User: How can a small helical binder cover exposed nonpolar side chains while accommodating the serines, lysines and glutamate beside them? The target is an anti-sigma factor antagonist from Bacillota.

Target: MGFRKEIIEREGKPPIINLYGELDIYATQDFKNDSIELLKSSQDDLYLDFTNLDYIDSTGLGALISILKESQEIGKNIYLIEVNDRIRKLFKITQLEDMFKFIGEIDE

Starting 63-residue minibinder: QNKSNESRRKFIKLLIRIARILLKKIKKLEAEGKGEDDEELKEVKKLYATLLEMIKEEKKKLQ

A model of the two together, with the target as the first chain:
Amino acid sequence: MGFRKEIIEREGKPPIINLYGELDIYATQDFKNDSIELLKSSQDDLYLDFTNLDYIDSTGLGALISILKESQEIGKNIYLIEVNDRIRKLFKITQLEDMFKFIGEIDE
Amino acid sequence: QNKSNESRRKFIKLLIRIARILLKKIKKLEAEGKGEDDEELKEVKKLYATLLEMIKEEKKKLQ
Repeated sequence: MGFRKEIIEREGKPPIINLYGELDIYATQDFKNDSIELLKSSQDDLYLDFTNLDYIDSTGLGALISILKESQEIGKNIYLIEVNDRIRKLFKITQLEDMFKFIGEIDE
Repeated sequence: QNKSNESRRKFIKLLIRIARILLKKIKKLEAEGKGEDDEELKEVKKLYATLLEMIKEEKKKLQ
């Protein structure tokens, strides 16, 4: 199975994008565009749920960097929920770990 | 002034910083004797190439 996403918007709460499968070159552009659109349209920070995301390649990480750029321009944070160890290593290698908020579950 | 160009230049600087980090990692792995079949080296090289392409594309958008 390739990549799938599920956008959850709740009144008065930050939007969440649930990610499933593998984020690679074939999924990256749509993921990036949808995430940036949600950042701009929402009043809150963005939450990306990695619980069911098995893999991300270099293009997927590039999309996250582009989304980060947009979040910084508008003063919002990006929270990454349940990032597995394999994917977490990519953030460590690039020294991007401090630019995202890693959490185990959304508190609200 | 053109806030879009200033924001883009800051983004390019971020991309270049990440690319430099990745290049250092590549050189370290190669110095350790890792070859083209090493999974970590392959992954870092792909990421480095992606960053270079992103930098190139962002520079085209500067006015």

Reply: It has to match both shape and polarity. Here its first helix lies against the target's Ile65, Lys69, Glu73 and the stretch from Ile93 to Met99, while its second meets target Ser58, Leu61, Gly62, Leu90 and Ile93. Every structure and binding outcome here is computed, not measured.

User: Binder Leu47, in the second helix, rests on target Ser58 and Leu61. How would L47I change the interaction?

Reply: It is predicted to strengthen it, so this becomes the current lead. Isoleucine keeps the same partners; branching nearer the backbone may simply fit them better.

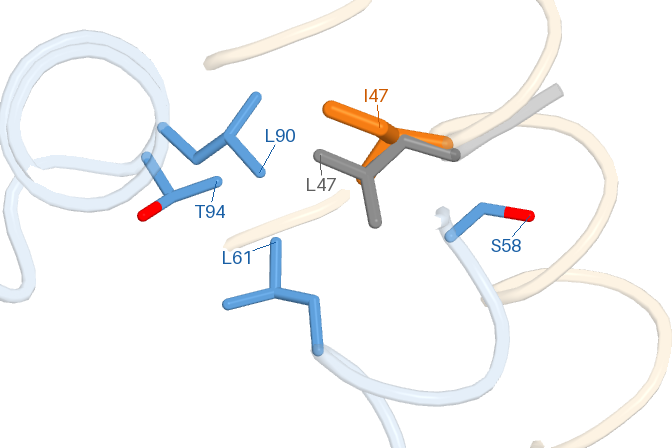
L47I near target Ser58, Leu61, Leu90 and Thr94, with the old side chain gray, the new one orange and target residues blue. The close-ups each come from a single predicted structure, whose polar contacts are dashed; the discussion ignores those that don't recur across predictions.

User: Binder Ile21 and Glu43 sit against target Gln95 and Leu90, while Arg17 and Glu40 graze target Met99 and Lys89. In what direction, if any, would R17Q, I21V, E40A and E43L together move binding?

Reply: Sharply downward, by prediction. No reliable bound arrangement emerges, and no single mutation can be blamed.

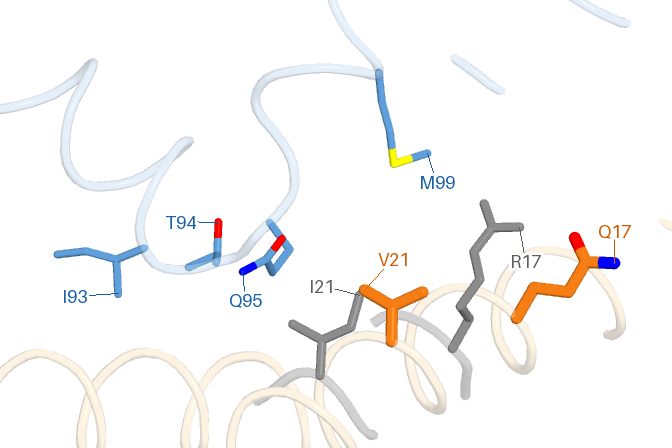
I21V and R17Q near target Ile93, Thr94, Gln95 and Met99.

User: Binder Ser7 hydrogen-bonds to target Glu73, Glu43 meets target Leu90, Lys46 brushes target Ser58, and Glu53 has no lasting partner. Should S7R, E43I, K46R and E53Q together keep, gain or lose binding?

Reply: They are predicted to lose a great deal. The binder's placement becomes uncertain, so contacts cannot explain why.

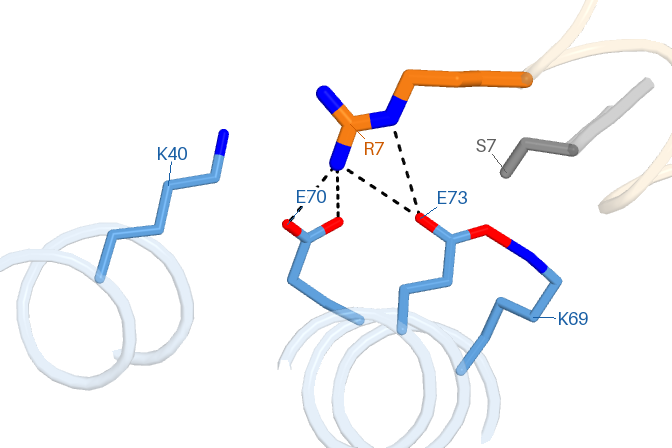
S7R near target Lys40, Lys69, Glu70 and Glu73.

User: Binder Lys10 makes no regular contact, while Glu40, Glu43 and Lys46 lie by target Lys89, Leu90 and Ser58, respectively. Would K10E, E40W, E43F and K46E disrupt binding?

Reply: No, predicted binding looks undisturbed, and the lead stays. Trp40 covers target Lys89, Leu90 and Ile93, Phe43 meets target Asp57 and Leu90, and binder Lys25 reaches target Ile93. This edge seems to accept aromatic rings, with no net benefit in this combination.

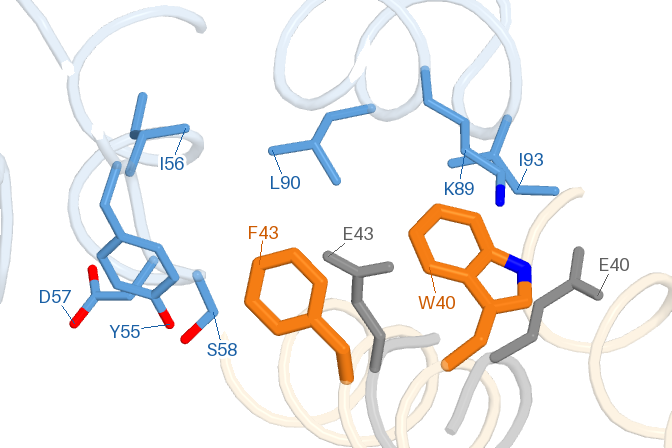
E43F and E40W near target Asp57, Lys89, Leu90 and Ile93.

User: Binder Leu15, in the first helix, just reaches target Ile65. Would you expect L15F to help engagement?

Reply: No, it should hinder it severely. The complex has no dependable modelled arrangement; perhaps the ring crowds the interface or the binder's own helices.

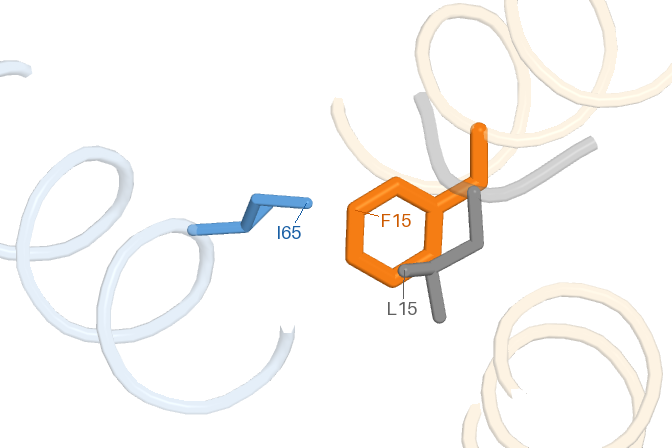
L15F beside target Ile65.

User: Binder Lys25 has no consistent partner in the current lead. Is K25H going to bind worse?

Reply: No, about equally in the prediction, and it is not kept. His25 leans on target Ile93, and binder Glu40 forms a salt bridge with target Lys89. These peripheral contacts apparently add little.

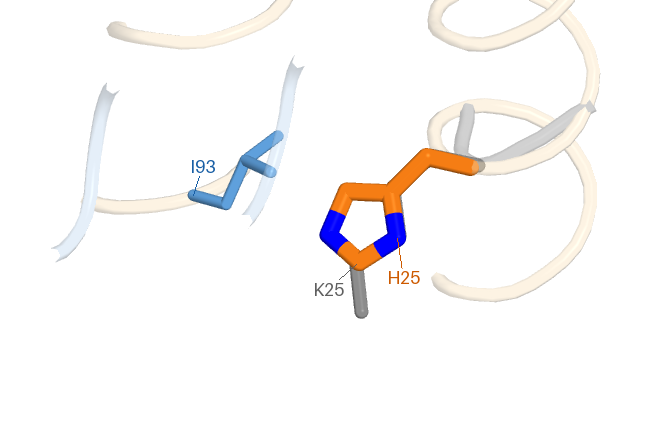
K25H beside target Ile93.

User: Binder Glu40, in the second helix, only skims target Lys89. How would E40D change the interaction?

Reply: It is predicted to weaken it, even though Asp40 forms a salt bridge with that lysine. Exposed ion pairs often earn little, and aspartate's poorer helix propensity may cost more.

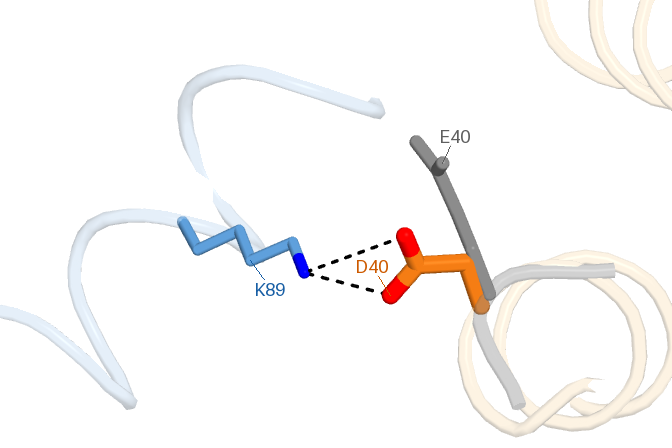
E40D beside target Lys89.

User: Binder Ser7 bonds to target Glu73, Lys10 is unpartnered, Ile18 lies on target Thr94 and Leu96, and Ile47 on target Ser58 and Leu61. Which way would S7R, K10S, I18S and I47L move binding?

Reply: Far downward in the prediction, with no trustworthy placement. The set undoes the earlier gain and puts polar serine on a nonpolar patch, both plausible but unseparated costs.

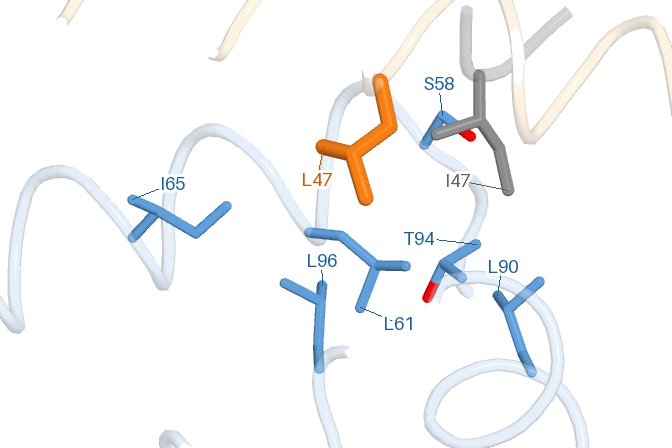
I47L near target Ser58, Leu61, Leu90 and Thr94.

User: With binder Ile18 on target Thr94 and Leu96, is I18L expected to keep, gain or lose binding?

Reply: It is likely to lose heavily. Leu18 retains target Leu96 but gives up Thr94, which binder Ile47 now touches. Since the side chains are isomers, shape probably matters here.

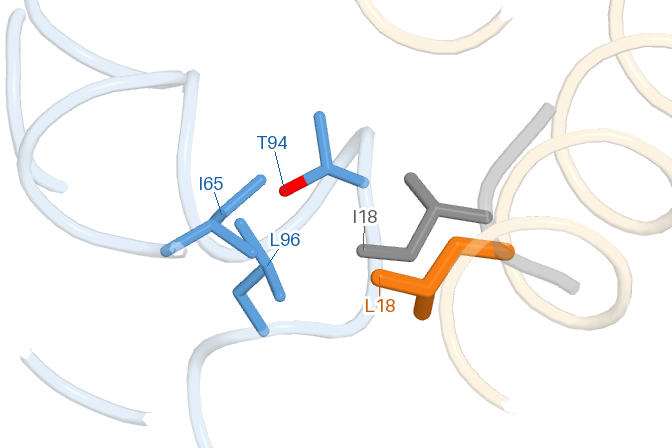
I18L near target Ile65, Thr94 and Leu96.

User: Binder Ser7 bonds to target Glu73, Ile21 meets target Gln95, Leu22 covers target Ile93 and Thr94, and Leu51 grazes target Ile65. Would S7R, I21L, L22H and L51H disrupt binding?

Reply: Yes, predicted binding is badly disrupted, leaving no credible arrangement. Polar histidines may suit these nonpolar surroundings poorly, though neither is tested alone.

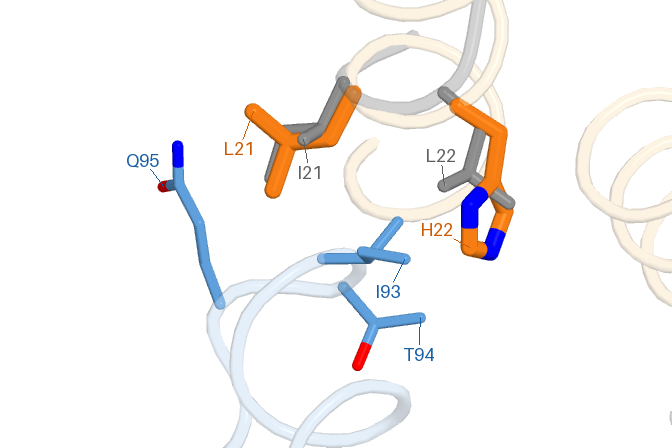
L22H and I21L, overlaid on the lead's pose, near target Ile93, Thr94 and Gln95.

User: Binder Leu14, in the first helix, lightly touches target Ile65. Would you expect L14T to help?

Reply: No, it should hinder engagement. Thr14 holds no lasting contact, probably being too short and polar for this spot.

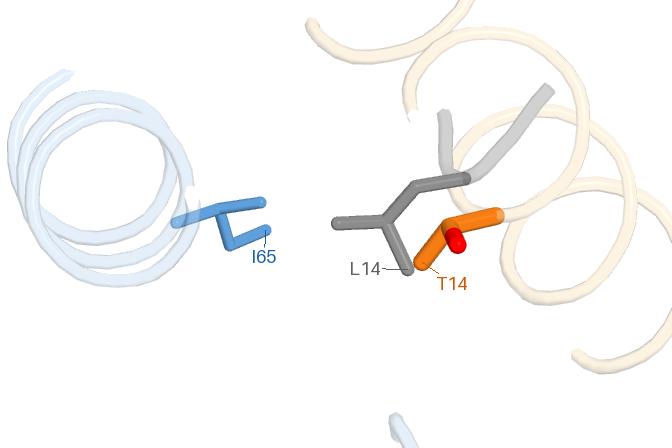
L14T beside target Ile65.

User: Starting again from Leu14 and its light touch on target Ile65, is L14Y going to bind worse?

Reply: Yes, much worse by prediction. Tyr14 presses on target Met99, and binder Ile47 picks up target Thr94. With threonine also unfavorable, the position seems to prefer a medium-sized aliphatic side chain.

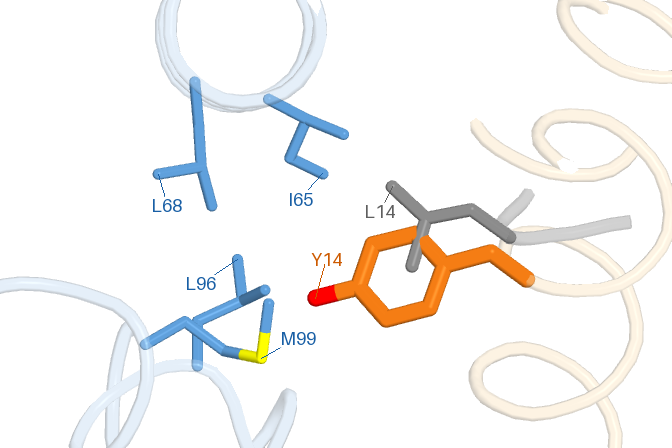
L14Y near target Ile65, Leu68, Leu96 and Met99.

User: Binder Leu51, in the second helix, makes marginal contact with target Ile65. How would L51M change the interaction?

Reply: It is predicted to strengthen it, and joins L47I in the current lead. Met51 settles against Ile65, its longer, flexible chain probably closing a gap while staying nonpolar.

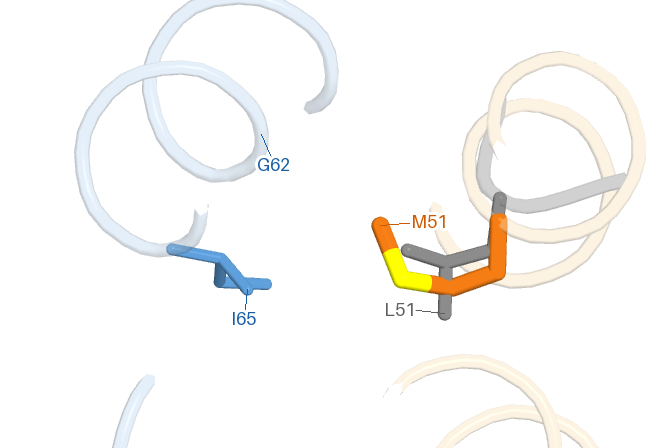
L51M near target Gly62 and Ile65.

User: Binder Ile18 now contacts target Ile65, Thr94 and Leu96. In what direction would I18M move binding?

Reply: Downward, the prediction says. Met18 keeps those partners and binder Met54 gains target Ile65, but binder Leu22 loses target Ile93 and binder Arg8 nears the like-charged target Lys69. As with leucine, losing isoleucine's compact branching may unsettle the fit.

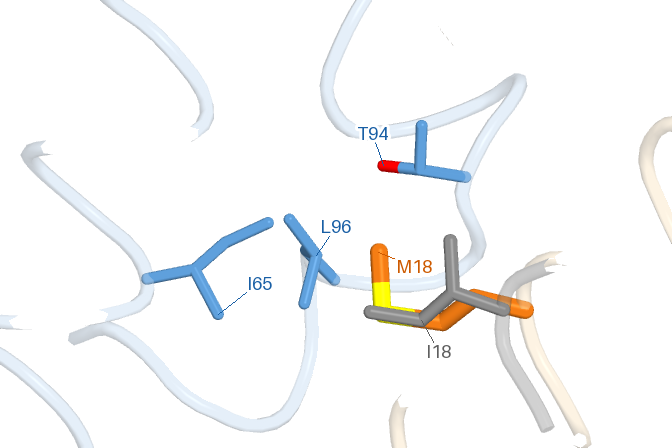
I18M near target Ile65, Thr94 and Leu96.

User: Binder Arg17, in the first helix, brushes target Met99. Should R17A keep, gain or lose binding?

Reply: It is likely to keep it, and the lead is unchanged. Ala17 drops that contact, suggesting it contributes little.

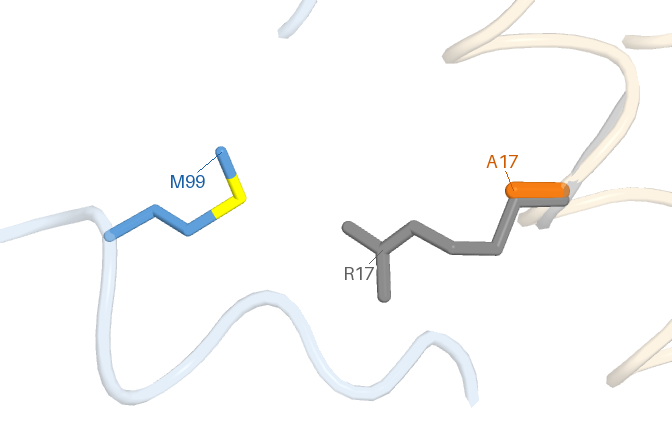
R17A beside target Met99.

User: Binder Ser7 hydrogen-bonds to target Glu73, Lys46 skims target Ser58, and Arg20 and Glu39 lack regular partners. Would S7R, R20N, E39P and K46N disrupt binding?

Reply: No, they enhance predicted binding, and all four enter the current lead. Arg7 lies against Glu73 without the hydrogen bond, Asn46 still skims Ser58, and Asn20 and Pro39 stay unpartnered. Binder Leu22 and Val44 loosen from target Ile93. Arginine might complement the glutamate's charge, but S7R also appears in three much poorer combinations, so credit belongs to the set.

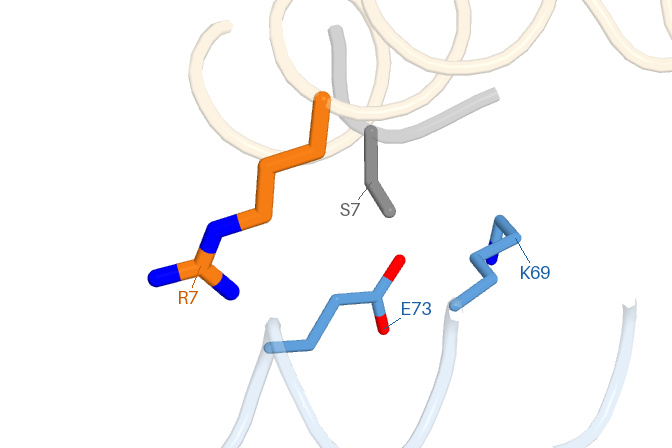
S7R near target Lys69 and Glu73.

User: Binder Phe11 covers target Ile65 and Lys69, Met54 lies on target Gly62, Leu22 grazes target Ile93 and Thr94, and Glu40 brushes target Lys89. Would you expect F11L, L22I, E40S and M54Q to help?

Reply: No, they should greatly hinder engagement, and no convincing complex is modelled. Reduced nonpolar cover at 11 and 54 is one possible cause.

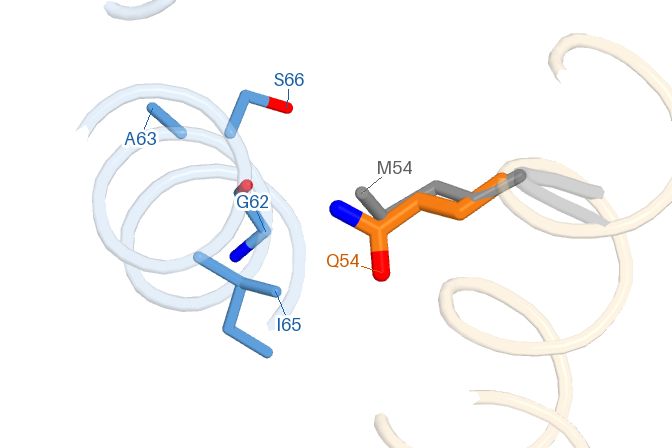
M54Q, overlaid on the lead's pose, near target Gly62, Ala63, Ile65 and Ser66.

User: Given binder Phe11's contacts with target Ile65 and Lys69, is F11Q going to bind worse?

Reply: Yes, far worse in the prediction. Gln11 keeps Lys69 and hydrogen-bonds to target Ser66, but leaves Ile65, which binder Leu14 and Ile18 now contact. Binder Arg7 also approaches the like-charged target Lys40. A hydrogen bond apparently cannot replace the ring's nonpolar surface.

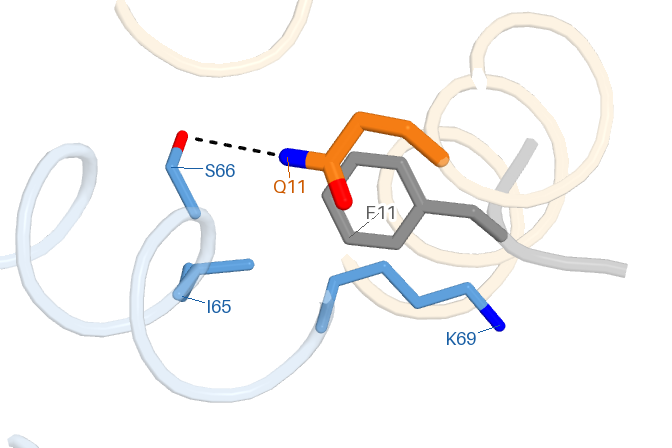
F11Q near target Ile65, Ser66 and Lys69.

User: Binder Ile21, Glu43 and Met54 meet target Gln95, Leu90 and Gly62, respectively, and Leu22 grazes target Ile93 and Thr94. How would I21A, L22R, E43R and M54Q change the interaction?

Reply: They are predicted to weaken it greatly, leaving the placement unresolved. Trading nonpolar surface for smaller, polar or charged groups may be responsible, but the effects cannot be separated.

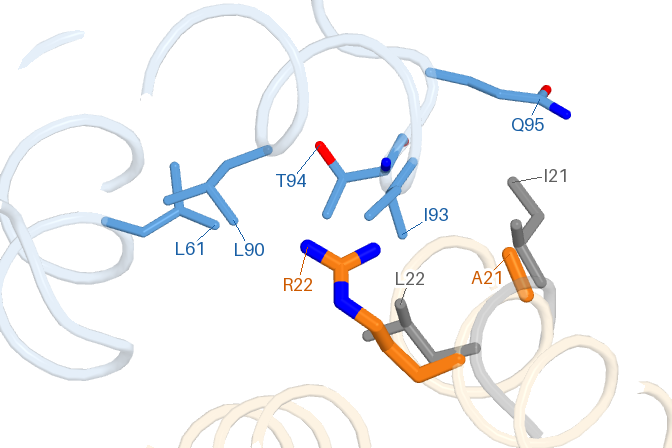
L22R and I21A, overlaid on the lead's pose, near target Leu90, Ile93, Thr94 and Gln95.

User: Which design comes out best, and what does this target want?

Reply: The best carries L47I, L51M, S7R, R20N, E39P and K46N. It is predicted to bind far better than the start, with a confidently modelled interface.

Its sequence: QNKSNERRRKFIKLLIRIANILLKKIKKLEAEGKGEDDPELKEVKNIYATMLEMIKEEKKKLQ

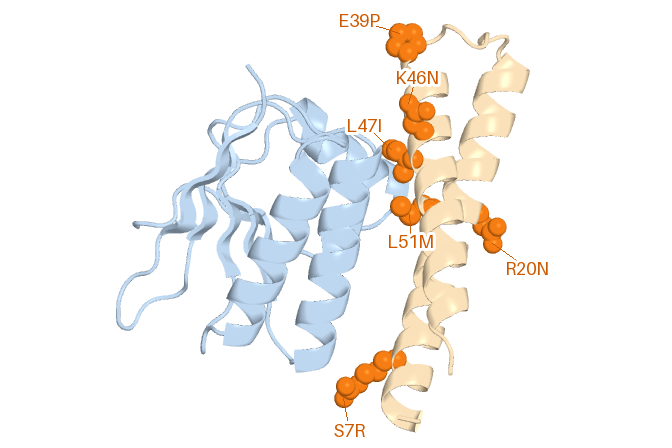
The whole final complex, with the target pale blue, the binder pale orange and side chains that differ from the start as orange spheres.

The predictions favor closely fitted nonpolar side chains at the center. On the first helix, that means phenylalanine at 11 over target Ile65 and Lys69, leucine at 14 by target Met99, leucine at 15, and isoleucine at 18 on target Thr94 and Leu96. On the second, it means isoleucine at 47 against target Ser58 and Leu61, and methionine at 51 against target Ile65.

Binder Ile21 on target Gln95, Met54 on target Gly62 and Thr50, hydrogen-bonded to target Ser58, also line the interface, though their individual worth is untested. Positions 17 and 25 look tolerant, while arginine at 7 is supported only as part of a set.

The predictions argue against polar replacements at 11 and 14, aromatic rings at 14 and 15, leucine or methionine at 18, and aspartate at 40. An added salt bridge or hydrogen bond does not by itself bring better predicted binding here.